# A helical minibinder against a pyridoxamine 5'-phosphate oxidase family protein

A tryptophan in a surface loop marks the binding site on the target, a pyridoxamine 5'-phosphate oxidase family protein from Actinomycetes. Around it lie prolines, aliphatic residues and a helix bearing both charged and aromatic side chains. The binder, 75 residues long, meets this surface with two helices joined by an acidic loop. All structures and outcomes described here come from computation, not from measurement.

Target sequence: MADKSNALSREEREEFLSEPHIAALSVDSGEEGRAPLTLPIWYQYEPGGELWVMTGTTSRKGVLLTKAGRFSLMVDRMVPTVRYVSVEGPIVSVEPATLAELEEITRRYLPPERVAAYVESAVAVFGEQSVFRMRPQRWLTADLGS

Starting binder sequence: RRKTEEEEEKFRSELLAVFELLMQAEEKLDDLEESDDDGDGDDEDKEEEAKKKLEKFIEKFIDYIYEIIEEYLSQ

Computed backbone of the complex, before any changes:
């Protein structure tokens, strides 16, 4: 019943999540008969801390995150070994996004030479953005080897 | 020429970023075009200027996509 032979330690899963993987976000659709909304997303995480995502306050993602009050997020890799980390938990804060947060998450995912142009464009075209912070509560992890 | 995993991750991250910019700009443009406002002319001028600005950004983001693809293929 317990599939723990391949599971990551606490330190391993937190370290993996701290790396800038493109994540699959999953959030309840709020509609009977509809599957959760699942989309790629950037996130920020430091070991031992809260995980956060940034998205439009009135976007579909933002509305559903607000309604559900929780989400799950999965990241993986294929090299050097096949591995995934899935984490879920309650949203513990929702705050207007700051320029510093936009810069921080952009530097996490884009090459240095593209960061300034992206941030400038995002400021120009994004509507109001919110940062949703989640407390990791439950984890599902495996390293399946190479 | 076969790409490294690092090159593929970078390519995917850059495309995802620009796709998000494109989607946000197009969403704003759709919101402006769905306005059923027959208000005063000052409001219409501001909406037309905003629409043109968004259209310009959309063209810029499409150019970004081509640039990202060209850089990826040239590696």
């Amino acid at each position: 019943m317990a599939d723990k032979s391949n599971a990551l330690s606490r330190e391993e899963r937190e370290e993996f999540l701290s790396e800038p993987h493109i994540a699959a976000l999953s959030v309840d659709s709020g509609e009977e008969g509809r599957a959760p909304l699942t989309l790629p997303i950037w996130y920020q995480y430091e070991p031992g801390g809260e995980l956060w995502v940034m998205t439009g306050t009135t976007s579909r993602k933002g509305v559903l995150l607000t309604k559900a009050g929780r989400f799950s997020l999965m990241v993986d890799r294929m090299v050097p070994t096949v591995r995934y980390v899935s984490v879920e938990g309650p949203i513990v804060s929702v705050e207007p996004a700051t320029l510093a947060e936009l810069e921080e998450i952009t530097r996490r995912y884009l090459p240095p030479e593209r960061v300034a142009a992206y941030v400038e464009s995002a400021v120009a075209v994004f509507g109001e953005q919110s940062v949703f912070r989640m407390r990791p509560q439950r984890w599902l992890t495996a390293d399946l080897g190479s | 020429r076969r790409k490294t995993e690092e090159e593929e991750e970078k390519f995917r991250s850059e495309l995802l970023a620009v796709f998000e910019l494109l989607m946000q700009a197009e969403e704003k443009l759709d919101d402006l075009e769905e306005s059923d406002d027959d208000g005063d002319g000052d409001d219409e001028d501001k909406e037309e200027e905003a629409k043109k600005k968004l259209e310009k950004f959309i063209e810029k983001f499409i150019d970004y996509i081509y640039e990202i693809i060209e850089e990826y293929l040239s590696q």

Each design is made from, and compared with, the best binder so far, called the reference. Substitutions are always in the binder, and the partners they touch are in the target.

## The tryptophan and its surroundings

The first design is Leu16Ile + Ala17Phe + Tyr64Leu. In the first helix, Leu16 rests on the target's Ile22 and Pro40, and Ala17 sits against Trp42, Leu110 and Tyr118; in the second, Tyr64 grazes Ala117. Judged against the reference, the combination confers greatly diminished predicted binding. No reliable complex emerges. A phenyl ring may be too large for the space alanine occupies, though the other substitutions could contribute.

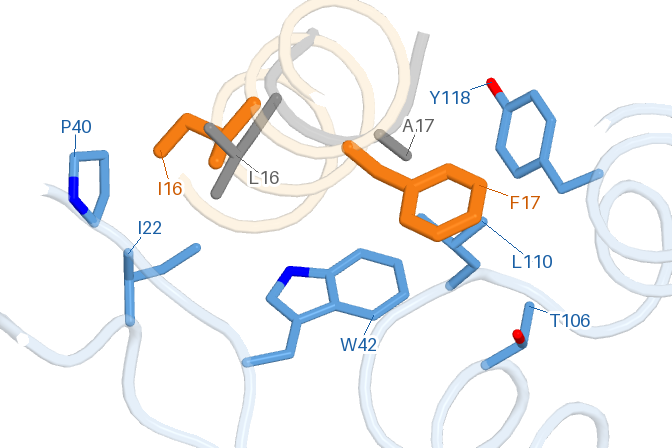
Ala17Phe and Leu16Ile near Ile22, Pro40, Trp42, Leu110 and Tyr118, with old side chains in gray, new ones in orange and target residues in blue. Here and below, any dashes link polar atoms that lie close in one sampled model; some don't hold up in repeat predictions, and the text doesn't count them.

Ala17Gly + Glu67Arg removes the methyl group facing the target's Trp42, Leu110 and Tyr118, and reverses a charge at the edge of its Arg114. Following these substitutions, the complex is predicted to be less stable. The binder's placement is uncertain, so contacts cannot show whether one change or the pairing is responsible.

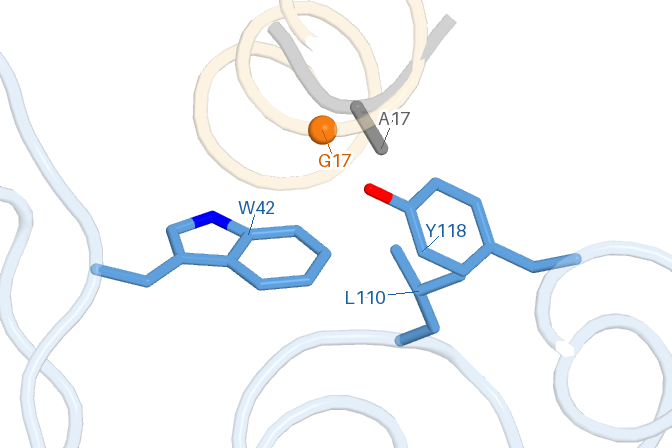
Ala17Gly beside the target's Trp42, Leu110 and Tyr118.

Ser13Ala + Glu67Arg pairs the same charge reversal with removal of a hydroxyl. Ser13 lightly touches the target's Ile22, Trp42, Tyr109 and Leu110. This mutant looks like a large step backward in predicted binding, and again has no dependable pose. Glu67Arg is common to both designs, but neither tests it alone.

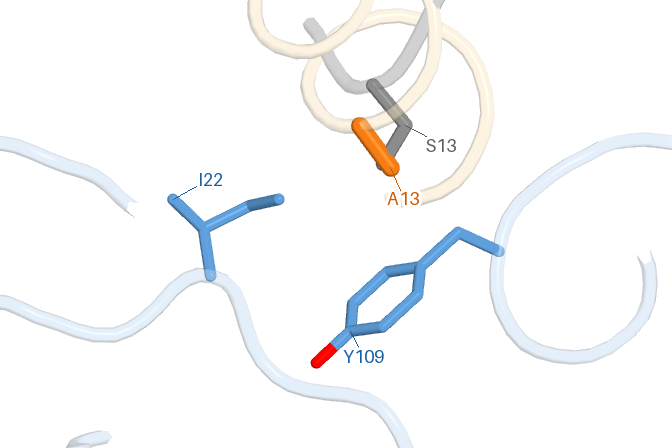
Ser13Ala beside the target's Ile22 and Tyr109.

## Along the length of the binding face

Glu5Trp + Glu14Ile + Leu16Ile alters the first helix where Glu5 meets the target's Val79, Glu14 lies on Pro111 and forms a salt bridge with Arg114, and Leu16 covers Ile22 and Pro40. The set appears strongly detrimental to predicted binding. The model cannot dock it convincingly. Isoleucine cannot pair with Arg114, and its branching next to the backbone suits a helix less well than leucine does; either could matter.

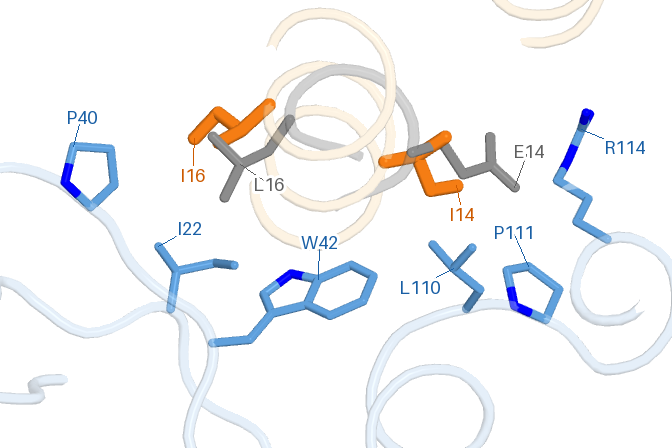
Glu14Ile and Leu16Ile with the target's Ile22, Pro40, Trp42, Pro111 and Arg114.

Leu16Asp + Phe61Lys places charges at two hydrophobic positions, the first against the target's Ile22 and Pro40, the second against Ser121 and Val125. In this variant, predicted recognition of the target is much poorer. No binding mode is well defined. Burying a charge without a partner means stripping away its water, a plausible cost at both positions.

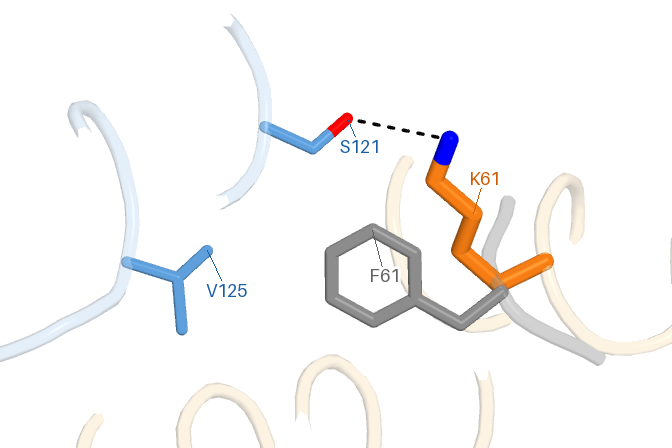
Phe61Lys beside the target's Ser121 and Val125.

## The target helix from Glu113 to Phe126

Leu21Phe + Lys28Leu + Glu71Arg spans this helix. The binder's Leu21 nestles among Tyr118, Ser121, Ala122 and Phe126, Lys28 hydrogen-bonds to the backbone of Val125 and Phe126, and Glu71 pairs with Arg114. Relative to the reference, the combination confers sharply diminished predicted binding. Without a trustworthy structure the cause stays open: it could be crowding at position 21, loss of the donor at 28, or repulsion between arginines.

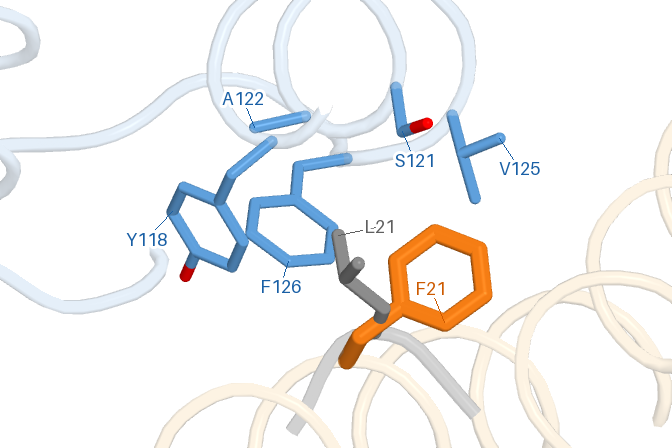
Leu21Phe among the target's Tyr118, Ser121, Ala122, Val125 and Phe126.

Arg12Tyr + Lys28Arg + Phe57Tyr also changes Lys28, along with Arg12, which brushes the target's Ile22, and Phe57, which lies over Ala124 and Val125. Following these substitutions, the modelled complex is more stable, and this design becomes the reference. Arg28 donates hydrogen bonds to the backbone of Ala124 and Val125, Tyr57 keeps the old ring's contacts, and Tyr12 has no persistent partner. The binder's Leu54 also reaches Val125. Arginine may suit the exposed carbonyls at the end of the target helix, but its contribution is not isolated.

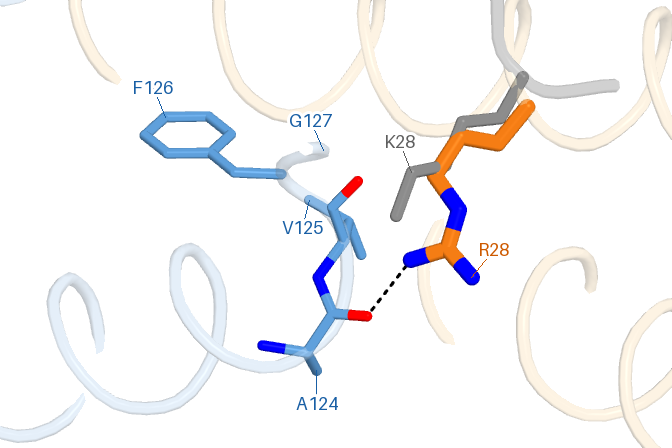
Lys28Arg beside the target's Ala124, Val125, Phe126 and Gly127.

Glu20Ile + Ile68Lys replaces a glutamate lying against the target's Phe126 and an isoleucine just within reach of Arg114. The mutant looks like a step backward in predicted binding. The pose shifts, and Ile20 now meets Ile22, Pro40, Ile41 and Trp42, while Lys68 finds no partner. The binder's Leu21 leaves Ser121 and gains Trp42 and Leu110, and Ala17 loses Leu110 and Tyr118. The new hydrophobic contacts may come at the expense of a better seating of the helix.

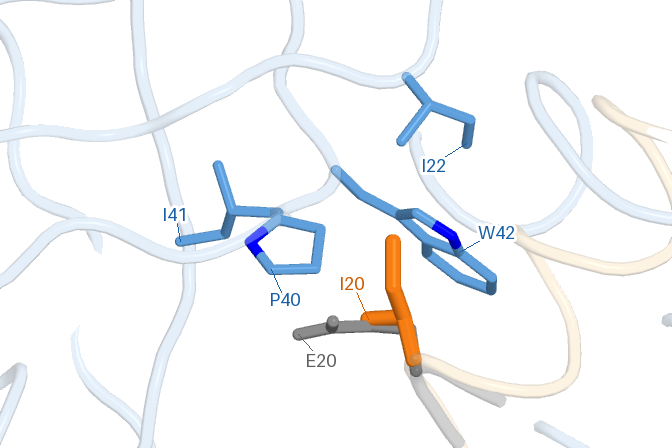
Glu20Ile with the target's Ile22, Pro40, Ile41 and Trp42, the old binder laid onto the new pose.

Glu20Asp + Leu21Ala + Glu67Ile shortens the side chain touching the target's Phe126, trims the leucine between Tyr118 and Phe126, and removes a salt bridge that Glu67 makes with Arg114 in this reference. The set appears severely detrimental to predicted binding. No credible pose remains. Alanine would leave much of the leucine's hollow empty, one likely cost among several.

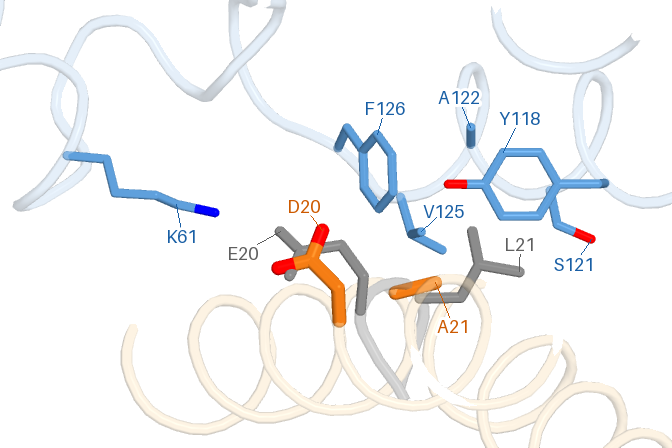
Leu21Ala and Glu20Asp near the target's Lys61, Tyr118, Ser121, Ala122 and Phe126.

## The first helix over Ile22 and Trp42

Glu9Leu + Ser13Phe changes Glu9, which has no stable contact, and Ser13, which now hydrogen-bonds to the target's Trp42 and the backbone of Tyr109. In this variant, predicted recognition is essentially intact, and the reference is retained. Phe13 spreads over Pro20, His21, Ile22 and Tyr109, Leu9 stays free, and the binder's Tyr64 gains a hydrogen bond to Arg114. The added packing may roughly offset the serine's lost hydrogen bonds.

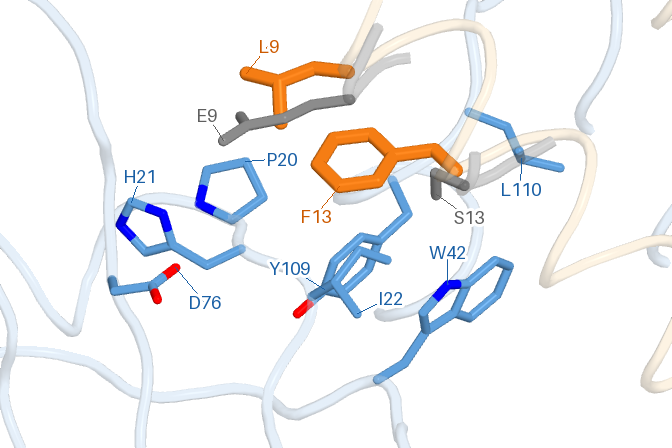
Ser13Phe and Glu9Leu near the target's Pro20, His21, Ile22, Trp42 and Tyr109.

Lys10Ile + Leu16His + Ala25His alters residues that contact the target's Pro111, its Ile22 and Pro40, and its Val125, respectively. Compared with the reference, the design confers diminished predicted binding. All those contacts persist, His16 adds Trp42, and the binder's Lys60 hydrogen-bonds to Ser121, so the contacts do not explain the decline. Polar imidazole rings may simply be a poorer match for these nonpolar surfaces.

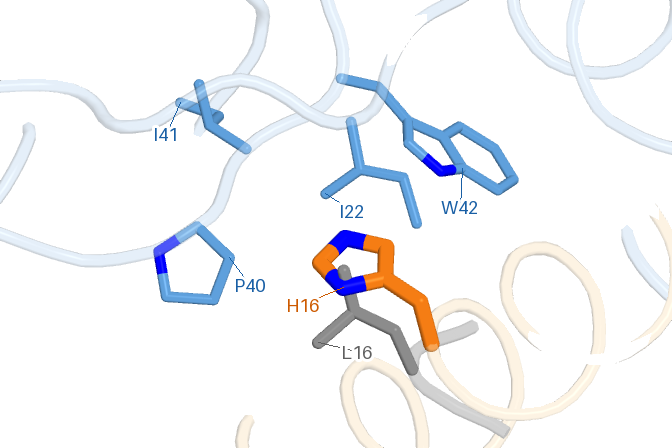
Leu16His beside the target's Ile22, Pro40, Ile41 and Trp42.

Ala17Val + Lys53Ile + Tyr57Glu enlarges the alanine facing the target's Trp42, Leu110 and Tyr118, replaces a lysine skimming Ala124, and swaps the ring over Ala124 and Val125 for an acid. Following these substitutions, the complex is predicted to be far less stable. Its geometry is unresolved. Crowding at position 17 and loss of aromatic cover at 57 are both reasonable explanations.

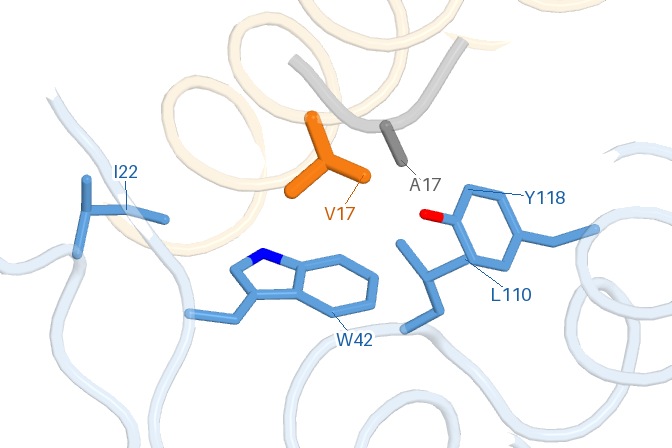
Ala17Val among the target's Ile22, Trp42, Leu110 and Tyr118.

Ala17Gly is next made alone, removing the methyl group from among the same three target residues. The mutant looks like an improvement in predicted binding and becomes the reference. The backbone of Gly17 hydrogen-bonds to Tyr118. Nearby, the binder's Ser13 gains a backbone hydrogen bond to Trp42 and contact with Tyr109, and Leu16 reaches Ile41. Glycine usually destabilizes a helix, but here it probably permits a closer approach, consistent with the poor predictions for designs carrying valine or phenylalanine. The earlier decline with glycine may therefore reflect Glu67Arg or the different starting point.

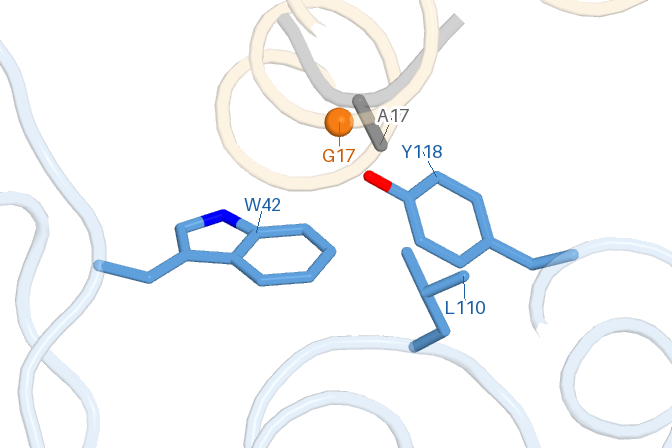
Ala17Gly with the target's Trp42, Leu110 and Tyr118.

## Around Arg114 and Phe126

Gln24Lys + Glu71Trp replaces a glutamine that leans on the target's Phe126 and hydrogen-bonds to Gln129, and a glutamate paired with Arg114. The pair appears beneficial to predicted binding and is carried forward. Lys24 lies across Val125 and Phe126, while Trp71 has no lasting contact. The binder's Glu5 loses Val79, and Glu14 loses its salt bridge to Arg114. Packing by the lysine's long hydrocarbon stem may outweigh these losses, although the substitutions are not tested separately.

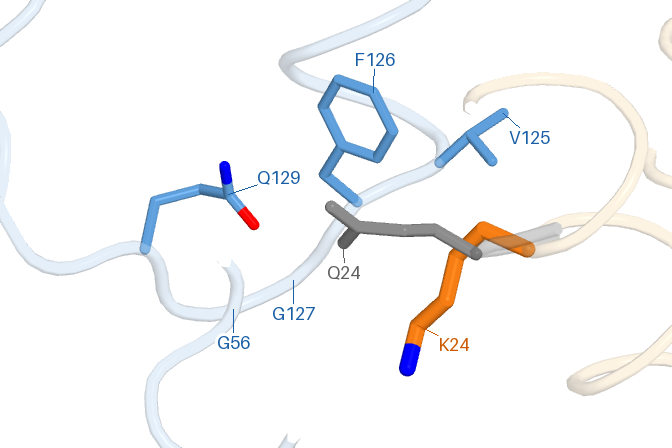
Gln24Lys near the target's Val125, Phe126, Gly127 and Gln129.

Glu14Trp, made alone, changes a residue now resting on the target's Leu110 and Pro111. In this variant, predicted recognition is poorer. Trp14 keeps both contacts and adds Arg114, but the binder's Leu16 loses Ile22 and Tyr64 loses Arg114. The bulky indole probably disturbs neighboring contacts, and it also removes a negative charge near the arginine.

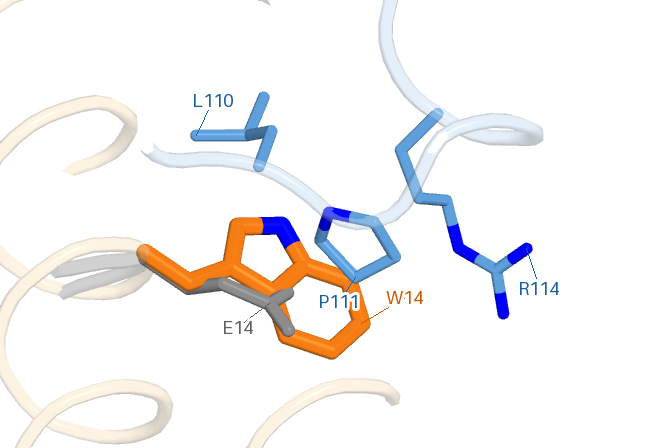
Glu14Trp beside the target's Leu110, Pro111 and Arg114.

Ser13Ala + Trp71Glu returns the unengaged tryptophan to glutamate and changes a serine that touches the target's Tyr109 and bonds through its backbone to Trp42. Judged against the reference, the pair confers improved predicted binding and takes its place. Ala13 keeps both interactions and adds Ile22, so the hydroxyl seems dispensable in this setting, despite the earlier result with Glu67Arg. Glu71 regains its salt bridge to Arg114, though close to the like-charged Glu113. The binder's Glu5 engages Met78 and Val79, while Leu16 loses Ile22 and Trp42 and Tyr57 loses Ser121. Either substitution could account for the gain.

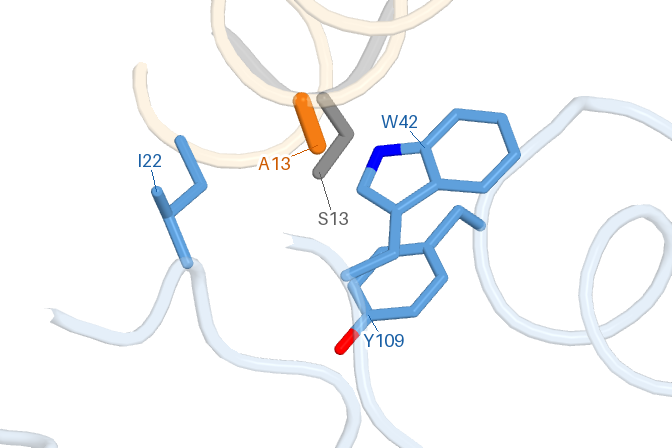
Ser13Ala with the target's Ile22, Trp42 and Tyr109.

## Charges at the rim of the interface

Glu20Gln + Asp36Tyr neutralizes a glutamate that now forms a salt bridge with the target's Lys61 while touching Phe126, and changes a loop residue with no regular target contact. Following these substitutions, the modelled complex is less stable. Gln20 keeps Phe126 but loses Lys61, and Tyr36 remains unengaged. The missing ion pair is the likeliest cause, even though the binder's Glu67 gains one with Arg114.

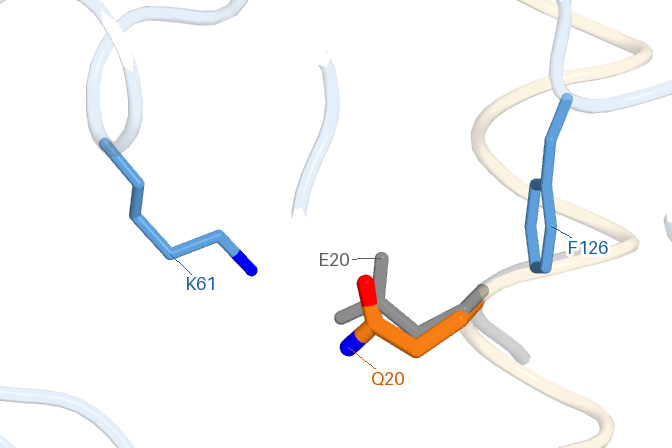
Glu20Gln between the target's Lys61 and Phe126.

Glu20Gln + Ile68Thr + Glu71Val combines the same neutralization with changes to Ile68, at the fringe of the target's Arg114, and Glu71, its salt-bridge partner. The mutant looks like a step backward in predicted binding. Gln20 again touches only Phe126, and Val71 makes no contact. Thr68 hydrogen-bonds to Arg114, the binder's Glu67 pairs with it, and Tyr57 regains Ser121, apparently without compensating. The repeated decline supports a role for the charge at position 20.

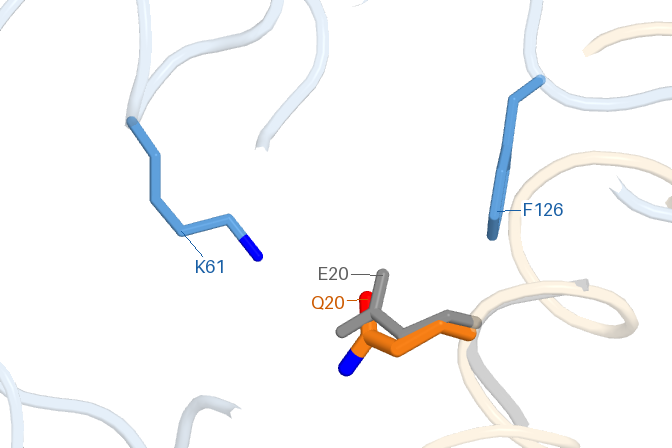
Glu20Gln beside the target's Lys61 and Phe126.

Glu44Pro + Glu67Arg changes two residues of the second helix, neither in sustained contact with the target. The pair appears inconsequential for predicted binding, and the reference stands. Both new residues remain clear of the target, while the binder's Arg28 gains contact with Val125. Arginine at 67 is thus tolerated here, and the contacts leave its earlier association with poor predictions unexplained.

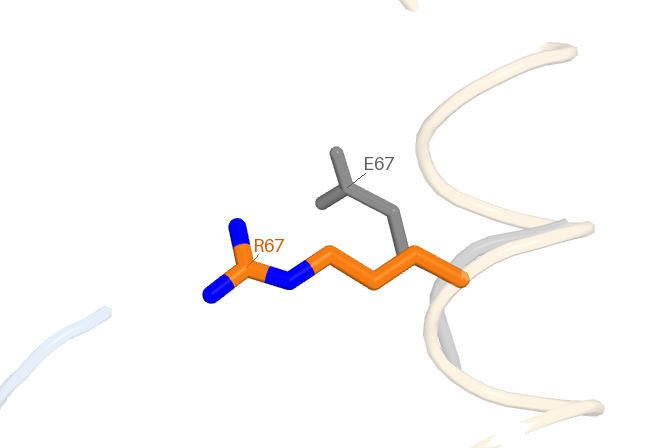
Glu67Arg, with no target residue close enough to be drawn.

## What the target asks of a binder

The best design overall is the reference established by Ser13Ala + Trp71Glu. It differs from the start by Arg12Tyr + Ser13Ala + Ala17Gly + Gln24Lys + Lys28Arg + Phe57Tyr, is predicted to bind far better, and has a confidently modelled interface.

Final binder sequence: RRKTEEEEEKFYAELLGVFELLMKAEERLDDLEESDDDGDGDDEDKEEEAKKKLEKYIEKFIDYIYEIIEEYLSQ

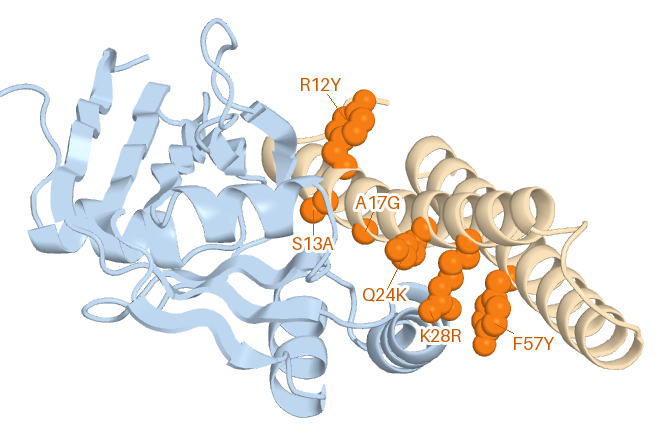
The final complex, with the target in pale blue, the binder in pale orange and side chains that differ from the start as orange spheres.

The predictions favor a helix that lies close against the target's Trp42 and Tyr118. Glycine at binder position 17 has the most direct support, while position 13 accommodates alanine or, in an earlier reference, phenylalanine. Leucines are favored on either side of the glycine, at 16 over the target's Pro40 and Ile41, and at 21 among Tyr118, Ser121, Ala122 and Phe126. Around the target's Val125, the preferred arrangement is aromatic cover from positions 57 and 61, a long lysine at 24, and an arginine at 28 reaching the backbone.

Glutamates suit the rim: position 20 pairs with the target's Lys61, positions 14 and 71 with Arg114, and positions 5 and 9 hydrogen-bond to the loops bearing Val79 and His21. Most of these preferences rest on combined substitutions and remain inferences. With that caution, the predictions argue against bulk at 14 or 17, charge at 16, 57 or 61, replacing the leucine at 21, and giving up the glutamate at 20.